The target was the Antitoxin Xre/MbcA/ParS-like toxin-binding domain-containing protein from Emticicia.

Target sequence: MQAYEGISAKKMQELMVATHQEKNFFADILHISPKTLDRYIKEDKKFNPTESEKMLKLEQVYEWGKEVFGDVDTFNRWIIKPAYGLGDRIPKILMQTHGGLTLVEDELIRIAYGALA

Starting minibinder: MTEEERLQRIAKIIAKLFLKAQKLGLVKYEALQKPGFGRENYQKNFDLSDEEFDRVMEIAREIVAKNQ

Here is the predicted structure of the unmutated complex.
Amino acid sequence: MQAYEGISAKKMQELMVATHQEKNFFADILHISPKTLDRYIKEDKKFNPTESEKMLKLEQVYEWGKEVFGDVDTFNRWIIKPAYGLGDRIPKILMQTHGGLTLVEDELIRIAYGALA
Amino acid sequence: MTEEERLQRIAKIIAKLFLKAQKLGLVKYEALQKPGFGRENYQKNFDLSDEEFDRVMEIAREIVAKNQ
């Protein structure tokens, strides 16, 4: 819903608070400089549809991360280390692409419920 | 946080995930009793040694049993 209308600078700031991540994390995911991200926020600019979709998917990934690991900080420690179920790839690096965000989300679902099969 | 507090916290998370799946009809209580349940999904992702994993699952089984 919000992706096709473009997410706001306010939503971006809410994501920064909710994820406990600094602006560089978001700049890396959006493939823009931190200075460009600062300018977008200062100008209250809506993010384009591609950027917005990534940010909404990131929000979904963090919802799963909180479900699996209990809190944002524990999830944040997991994303910086090689993940066994992702072929020892580092989730934080994967999260810089739409496909990688999907891979991380799928892995979180598997951690939560995969042992149940 | 002490090591035991860490293990207790992880065990509560695993128990919560199991109880939620049980409510959704995805798993039966007996699955939790199977040897090796959860090792592949939880041990590495929570950075647990073999001994820590065994302790975590012991605690998680107790929590789940209390909520049957």

All structures and outcomes here were computed, not measured in the lab.

## Step 1: Leu17Lys + Glu40Asp

In the binder, Leu17 on helix 1 lay against target Glu67 and Ala112, while Glu40 on helix 3 grazed target Tyr84. Carrying these changes, the binder was predicted to bind far more weakly than the starting design. No reliable pose emerged, but putting a charge in place of a packed hydrocarbon was probably costly. The starting design was kept.

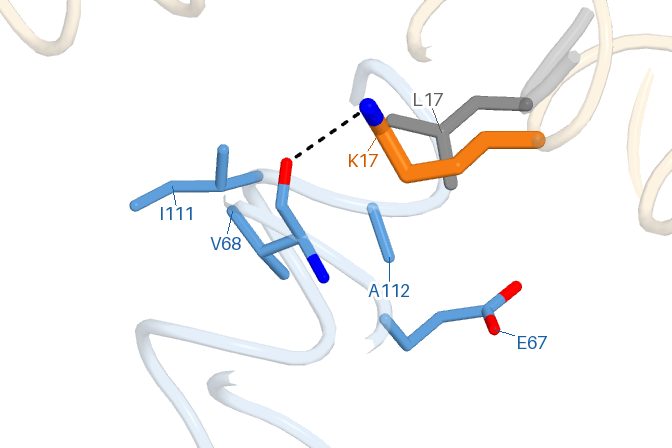
Leu17Lys near target Glu67 and Ala112, with the old side chain gray, the new one orange and target residues blue. The close-ups each come from a single predicted structure, whose polar contacts are dashed; the description keeps to bonds found in a majority of the models.

## Step 2: Val27Ile + Asn45Leu

The binder's loop residue Val27 touched target Leu116, and its Asn45 on helix 3 met target Phe69 and Ile111 while hydrogen bonding to Trp78. When these changes were introduced, predicted binding weakened, and they were dropped. The binder could not be placed with confidence. Leucine's side chain cannot make that hydrogen bond, though either change could have been responsible.

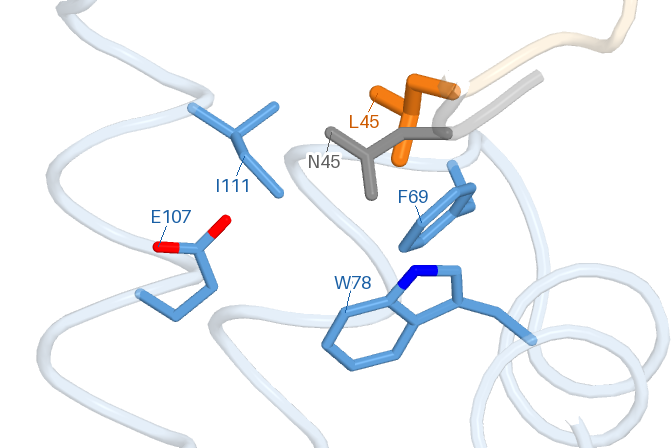
Asn45Leu beside target Phe69, Trp78 and Ile111.

## Step 3: Phe37Arg + Tyr42Gly

Binder Phe37, in a loop, rested on target Ala115 and Leu116, and binder Tyr42 on helix 3 covered target Ile111. The modelled complex was likely looser than the starting one, which stayed the best design so far. The pose was uncertain, but removing two rings plausibly cost hydrophobic packing.

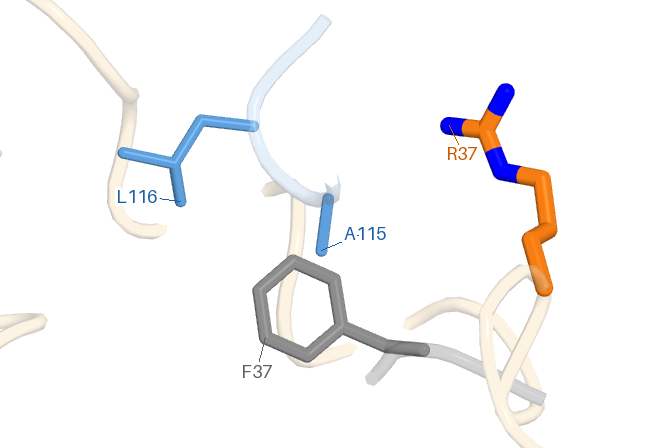
Phe37Arg laid onto the earlier pose, with target Ala115 and Leu116.

## Step 4: Gly38Ser + Phe46Tyr

The binder's loop residue Gly38 only brushed target Ala115, and its Phe46 on helix 3 sat against target Phe69. Edited this way, the binder was expected to bind much more strongly, and it became the best design so far.

Tyr46 kept the Phe69 contact, packed against target Val68 and hydrogen bonded to its backbone, while Ser38 remained marginal. The added tyrosine hydroxyl was the likelier source of the gain, though it was not tested alone.

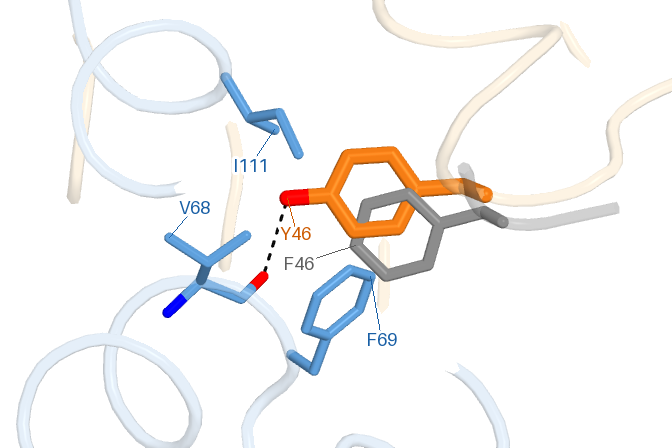
Phe46Tyr with target Val68, Phe69 and Ile111.

## Step 5: Leu17Phe + Asn41Tyr

Binder Leu17 now touched target Glu67, Ala112 and Tyr113, and binder Asn41 on helix 3 hydrogen bonded to the backbone of target Ile111. The computed interface was worse than that of the best design so far, and the pair was set aside.

Phe17 added target Trp64, while Tyr41 traded the backbone bond for one to target Glu107 and packed against Tyr84, Arg110 and Ile111. These richer contacts did not explain the decline.

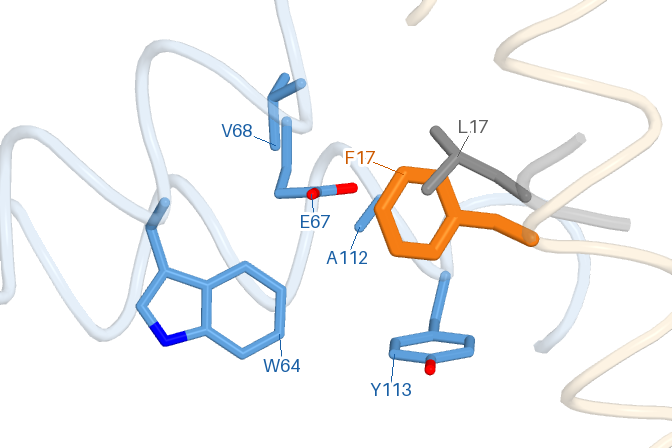
Leu17Phe among target Trp64, Glu67, Ala112 and Tyr113.

## Step 6: Ile13Phe + Glu40Asn + Asn41Asp + Tyr46His

Binder Ile13 on helix 1 contacted target Phe69 and Gly70. The binder's Glu40, Asn41 and Tyr46 hydrogen bonded to target Tyr84, Ile111 and Val68, respectively. The prediction was that these changes weakened binding, so none was kept.

The pose shifted, putting Phe13 against target Trp64 and Glu67 and leaving the other three with little or no contact. Losing the polar anchors on helix 3 may have allowed the move.

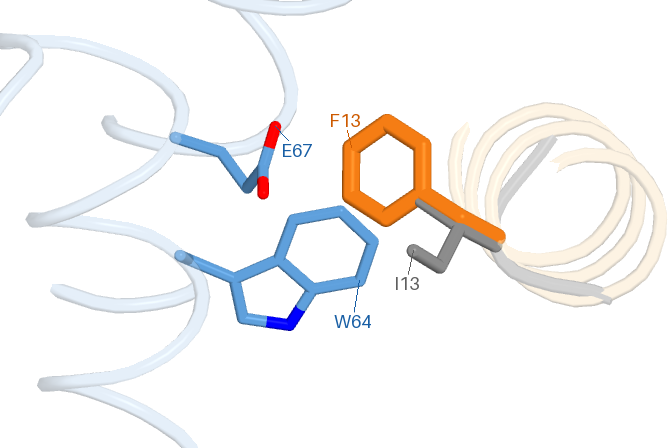
Ile13Phe with target Trp64 and Glu67, the old binder laid onto the new pose.

## Step 7: Leu17Phe + Asn45Ser

Binder Leu17 still lay on target Glu67, Ala112 and Tyr113, and binder Asn45 on target Ile111. With this pair, the binder improved in predicted binding, and both changes were carried forward.

Phe17 additionally reached target Trp64 and Val68, Ser45 kept the Ile111 contact, and binder Lys16 took over from Lys20 in a salt bridge to target Glu67. Since Phe17 had also appeared in step 5, any benefit from its ring seemed to depend on the accompanying change.

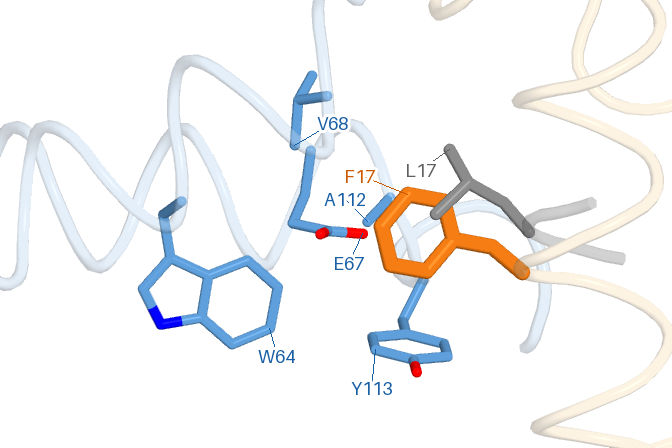
Leu17Phe with target Trp64, Glu67, Val68, Ala112 and Tyr113.

## Step 8: Ala31Asp + Asn41Tyr + Gln43Ala + Phe53Tyr

Of these binder residues, only Asn41 had a steady contact, its bond to the backbone of target Ile111. Once the four changes were in, predicted binding improved, giving a new best design so far.

Tyr41 spread across target Tyr84, Gly85, Glu107, Arg110, Ile111 and Ala115, hydrogen bonding to Glu107 and Arg110. Binder Ser38 also bonded to the backbone of target Gly114. The other three new residues made no lasting contact, so Tyr41 was the probable contributor. Perhaps the smaller Ser45, one turn away, accommodated it better than Asn45 had in step 5.

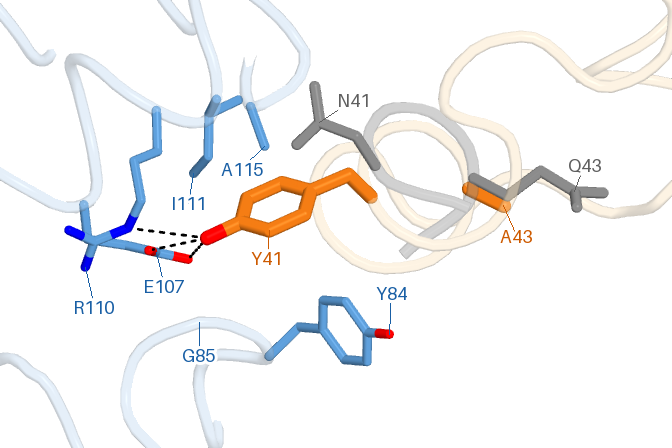
Asn41Tyr + Gln43Ala with target Tyr84, Glu107, Arg110 and Ile111.

## Step 9: Arg9Gln + Phe17Ile + Leu26Tyr + Glu40Ala

Binder Arg9 on helix 1 formed a salt bridge with target Asp71. The binder's Phe17, loop residue Leu26 and Glu40 met the target's Trp64 patch, Leu116 and Tyr84, respectively. The resulting complex was predicted to be far looser and was discarded. It had no dependable pose, but losing a salt bridge and a well-packed ring together was a plausible cause.

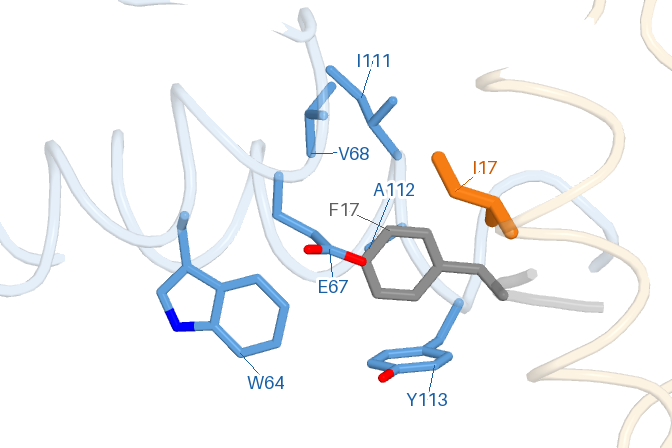
Phe17Ile near target Trp64, Glu67, Ala112 and Tyr113.

## Step 10: Tyr41Lys + Tyr46Trp

Binder Tyr41 hydrogen bonded to target Glu107 and Arg110, and binder Tyr46 to the backbone of target Val68. So altered, the binder was expected to bind much less strongly, and both tyrosines stayed. No trustworthy pose was found. Lysine lacks the broad ring and tryptophan the hydroxyl, so both anchors may have suffered.

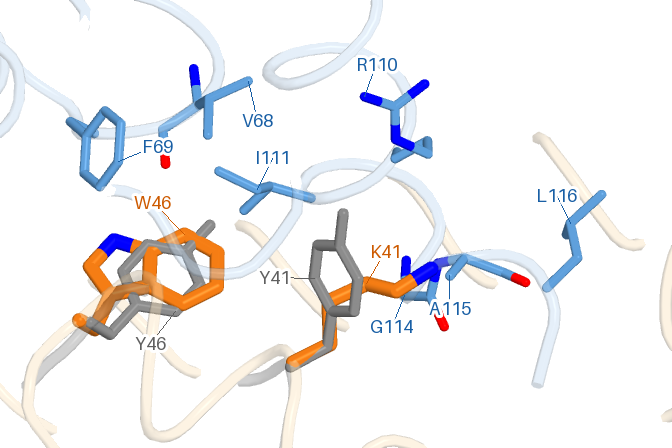
Tyr41Lys + Tyr46Trp laid onto the earlier pose, with target Val68, Phe69, Arg110 and Ile111.

## Step 11: Phe17Leu + Tyr42Trp

Binder Phe17 touched target Trp64, Glu67, Ala112 and Tyr113, while binder Tyr42 rested on target Gly114. The modelled interface came out worse, and the changes were rejected.

Leu17 no longer reached Trp64 or Tyr113, whereas Trp42 gained a hydrogen bond to the backbone of target Ile111. The lost aromatic packing may have outweighed that bond.

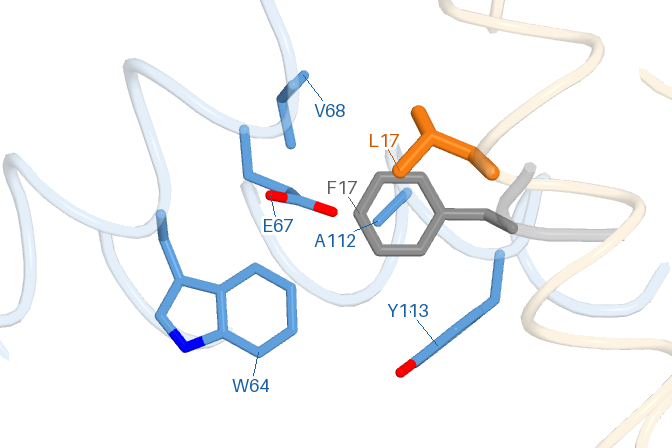
Phe17Leu beside target Trp64, Glu67, Ala112 and Tyr113.

## Step 12: Ile13Pro + Tyr41Asn + Ser45Asn + Tyr46Phe

The binder's Ile13 and Tyr46 both met target Val68 and Phe69, its Tyr41 covered the area around target Glu107, and its Ser45 touched target Ile111. The calculation suggested greatly weakened binding, so nothing was retained.

Asn41 made only a backbone bond to target Ile111, and Phe46 could not hydrogen bond to Val68. Pro13 still touched Val68, but proline lacks a backbone NH and may also have strained helix 1.

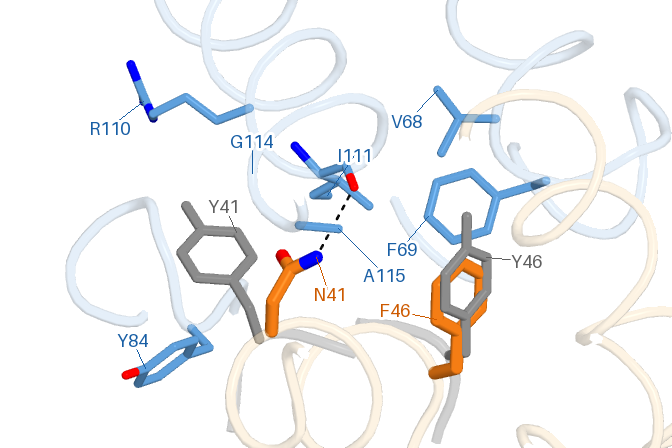
Tyr41Asn + Tyr46Phe with target Val68, Phe69, Tyr84 and Ile111.

## Step 13: Ala21Gln + Ser38Asn + Tyr42Trp + Lys44Ala

Binder Ala21 on helix 1 faced target Tyr113, binder Ser38 and Tyr42 met target Gly114, and binder Lys44 on helix 3 lay along target Tyr84. Bearing these changes, the binder was severely impaired in predicted binding and was dropped.

Asn38 lost the backbone bond to Gly114, and Trp42 left that residue and bonded to the backbone of target Ile111. Gln21 and Ala44 kept the same partners, so the contacts only partly explained so large a loss.

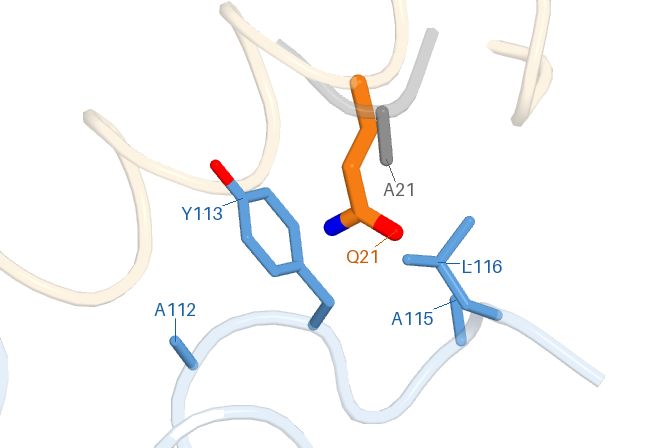
Ala21Gln near target Ala112, Tyr113 and Leu116.

## Step 14: Ile13Leu + Leu26Met + Glu40Asp + Lys44Glu

Binder Ile13 sat on target Val68 and Phe69, binder Leu26 on target Leu116, and binder Glu40 and Lys44 on target Tyr84. With these changes introduced, computed binding weakened, and the best design so far stood.

Leu13 shifted to target Phe69 and Gly70, Met26 moved to target Tyr113, and both acids stayed on Tyr84. Binder Phe17 lost target Trp64 and binder Ser38 lost its hydrogen bond, suggesting that the changes disturbed the fit elsewhere.

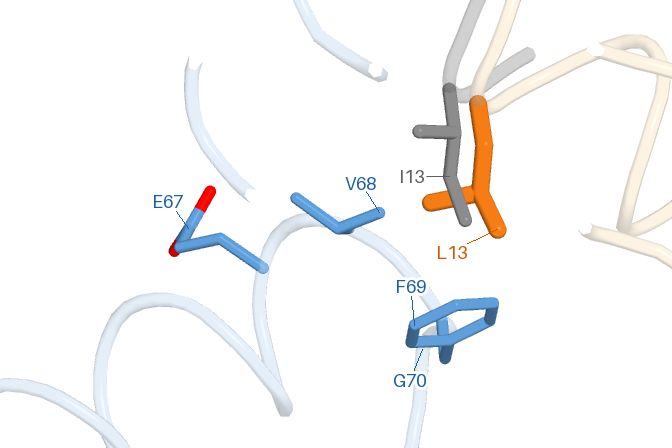
Ile13Leu with target Val68, Phe69 and Gly70.

## Step 15: Lys16Ile + Lys44Leu

Binder Lys16 on helix 1 paired with target Glu67, and binder Lys44 leaned on target Tyr84. The modelled complex was likely looser, so both lysines were kept.

Leu44 still touched Tyr84, but Ile16 made no stable contact. The missing salt bridge was the simplest explanation.

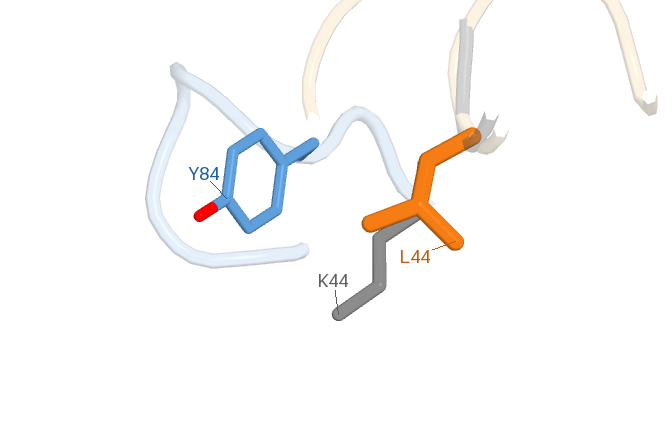
Lys44Leu beside target Tyr84.

## Step 16: Tyr42Lys + Tyr46Lys

Binder Tyr42 covered target Gly114, and binder Tyr46 nestled among target Val68, Phe69 and Ile111. Changed in this way, the binder was expected to bind far less strongly and was not taken forward. Its pose was unresolved, but a charged lysine probably suited the nonpolar patch at position 46 poorly.

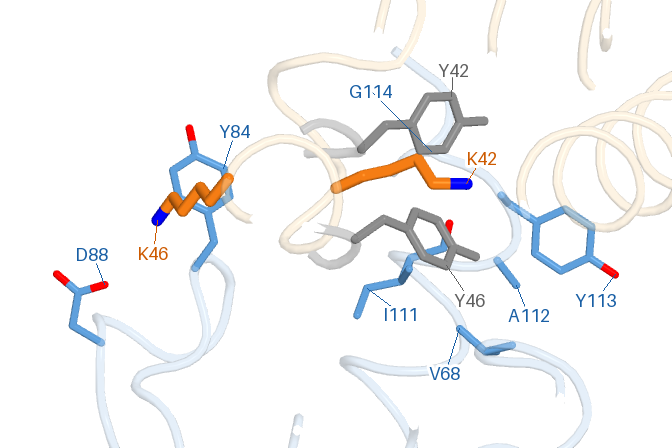
Tyr42Lys + Tyr46Lys laid onto the earlier pose, with target Val68, Ile111 and Gly114.

## Step 17: Phe17Leu + Ser45Asn

Binder Phe17 spanned target Trp64, Glu67, Ala112 and Tyr113, and binder Ser45 touched target Ile111. The predicted interface was far worse, and both reversions were rejected.

Leu17 again lost Trp64 and Tyr113, although Asn45 hydrogen bonded to target Trp78. The decline exceeded that in step 11, hinting that serine fitted position 45 better here, though the two variants also differed at position 42.

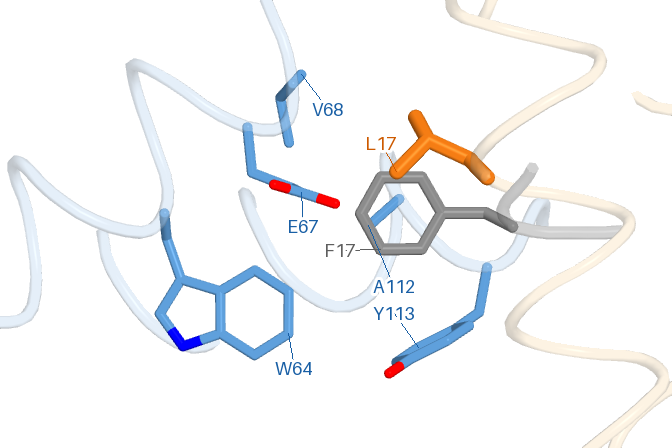
Phe17Leu among target Trp64, Glu67, Val68, Ala112 and Tyr113.

## The final design and what the target favored

The best design overall came from step 8 and was predicted to bind far better than the start. It carried Leu17Phe + Ala31Asp + Gly38Ser + Asn41Tyr + Gln43Ala + Asn45Ser + Phe46Tyr + Phe53Tyr.

Final sequence: MTEEERLQRIAKIIAKFFLKAQKLGLVKYEDLQKPGFSREYYAKSYDLSDEEYDRVMEIAREIVAKNQ

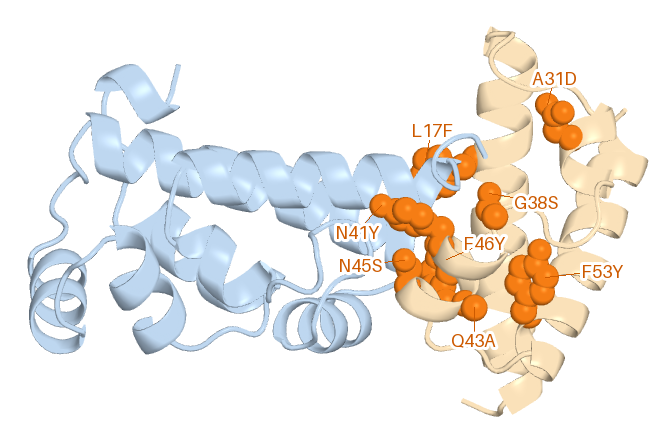
The final complex, with the target pale blue, the binder pale orange and side chains that differ from the start as orange spheres.

The predictions favored three aromatic anchors on the binder: Phe17 against target Trp64 and Tyr113, Tyr41 bonded to target Glu107 and Arg110, and Tyr46 on target Phe69 with its hydroxyl at the Val68 backbone. Around them, they favored small serines at binder positions 38 and 45, isoleucine at 13, and positive side chains at 9 and 16 facing target Asp71 and Glu67.

Because changes always came in groups, these preferences were inferences. The designs to avoid were those that put lysine at an anchor, shrank Phe17 to an aliphatic side chain, replaced either anchoring tyrosine or introduced proline at position 13.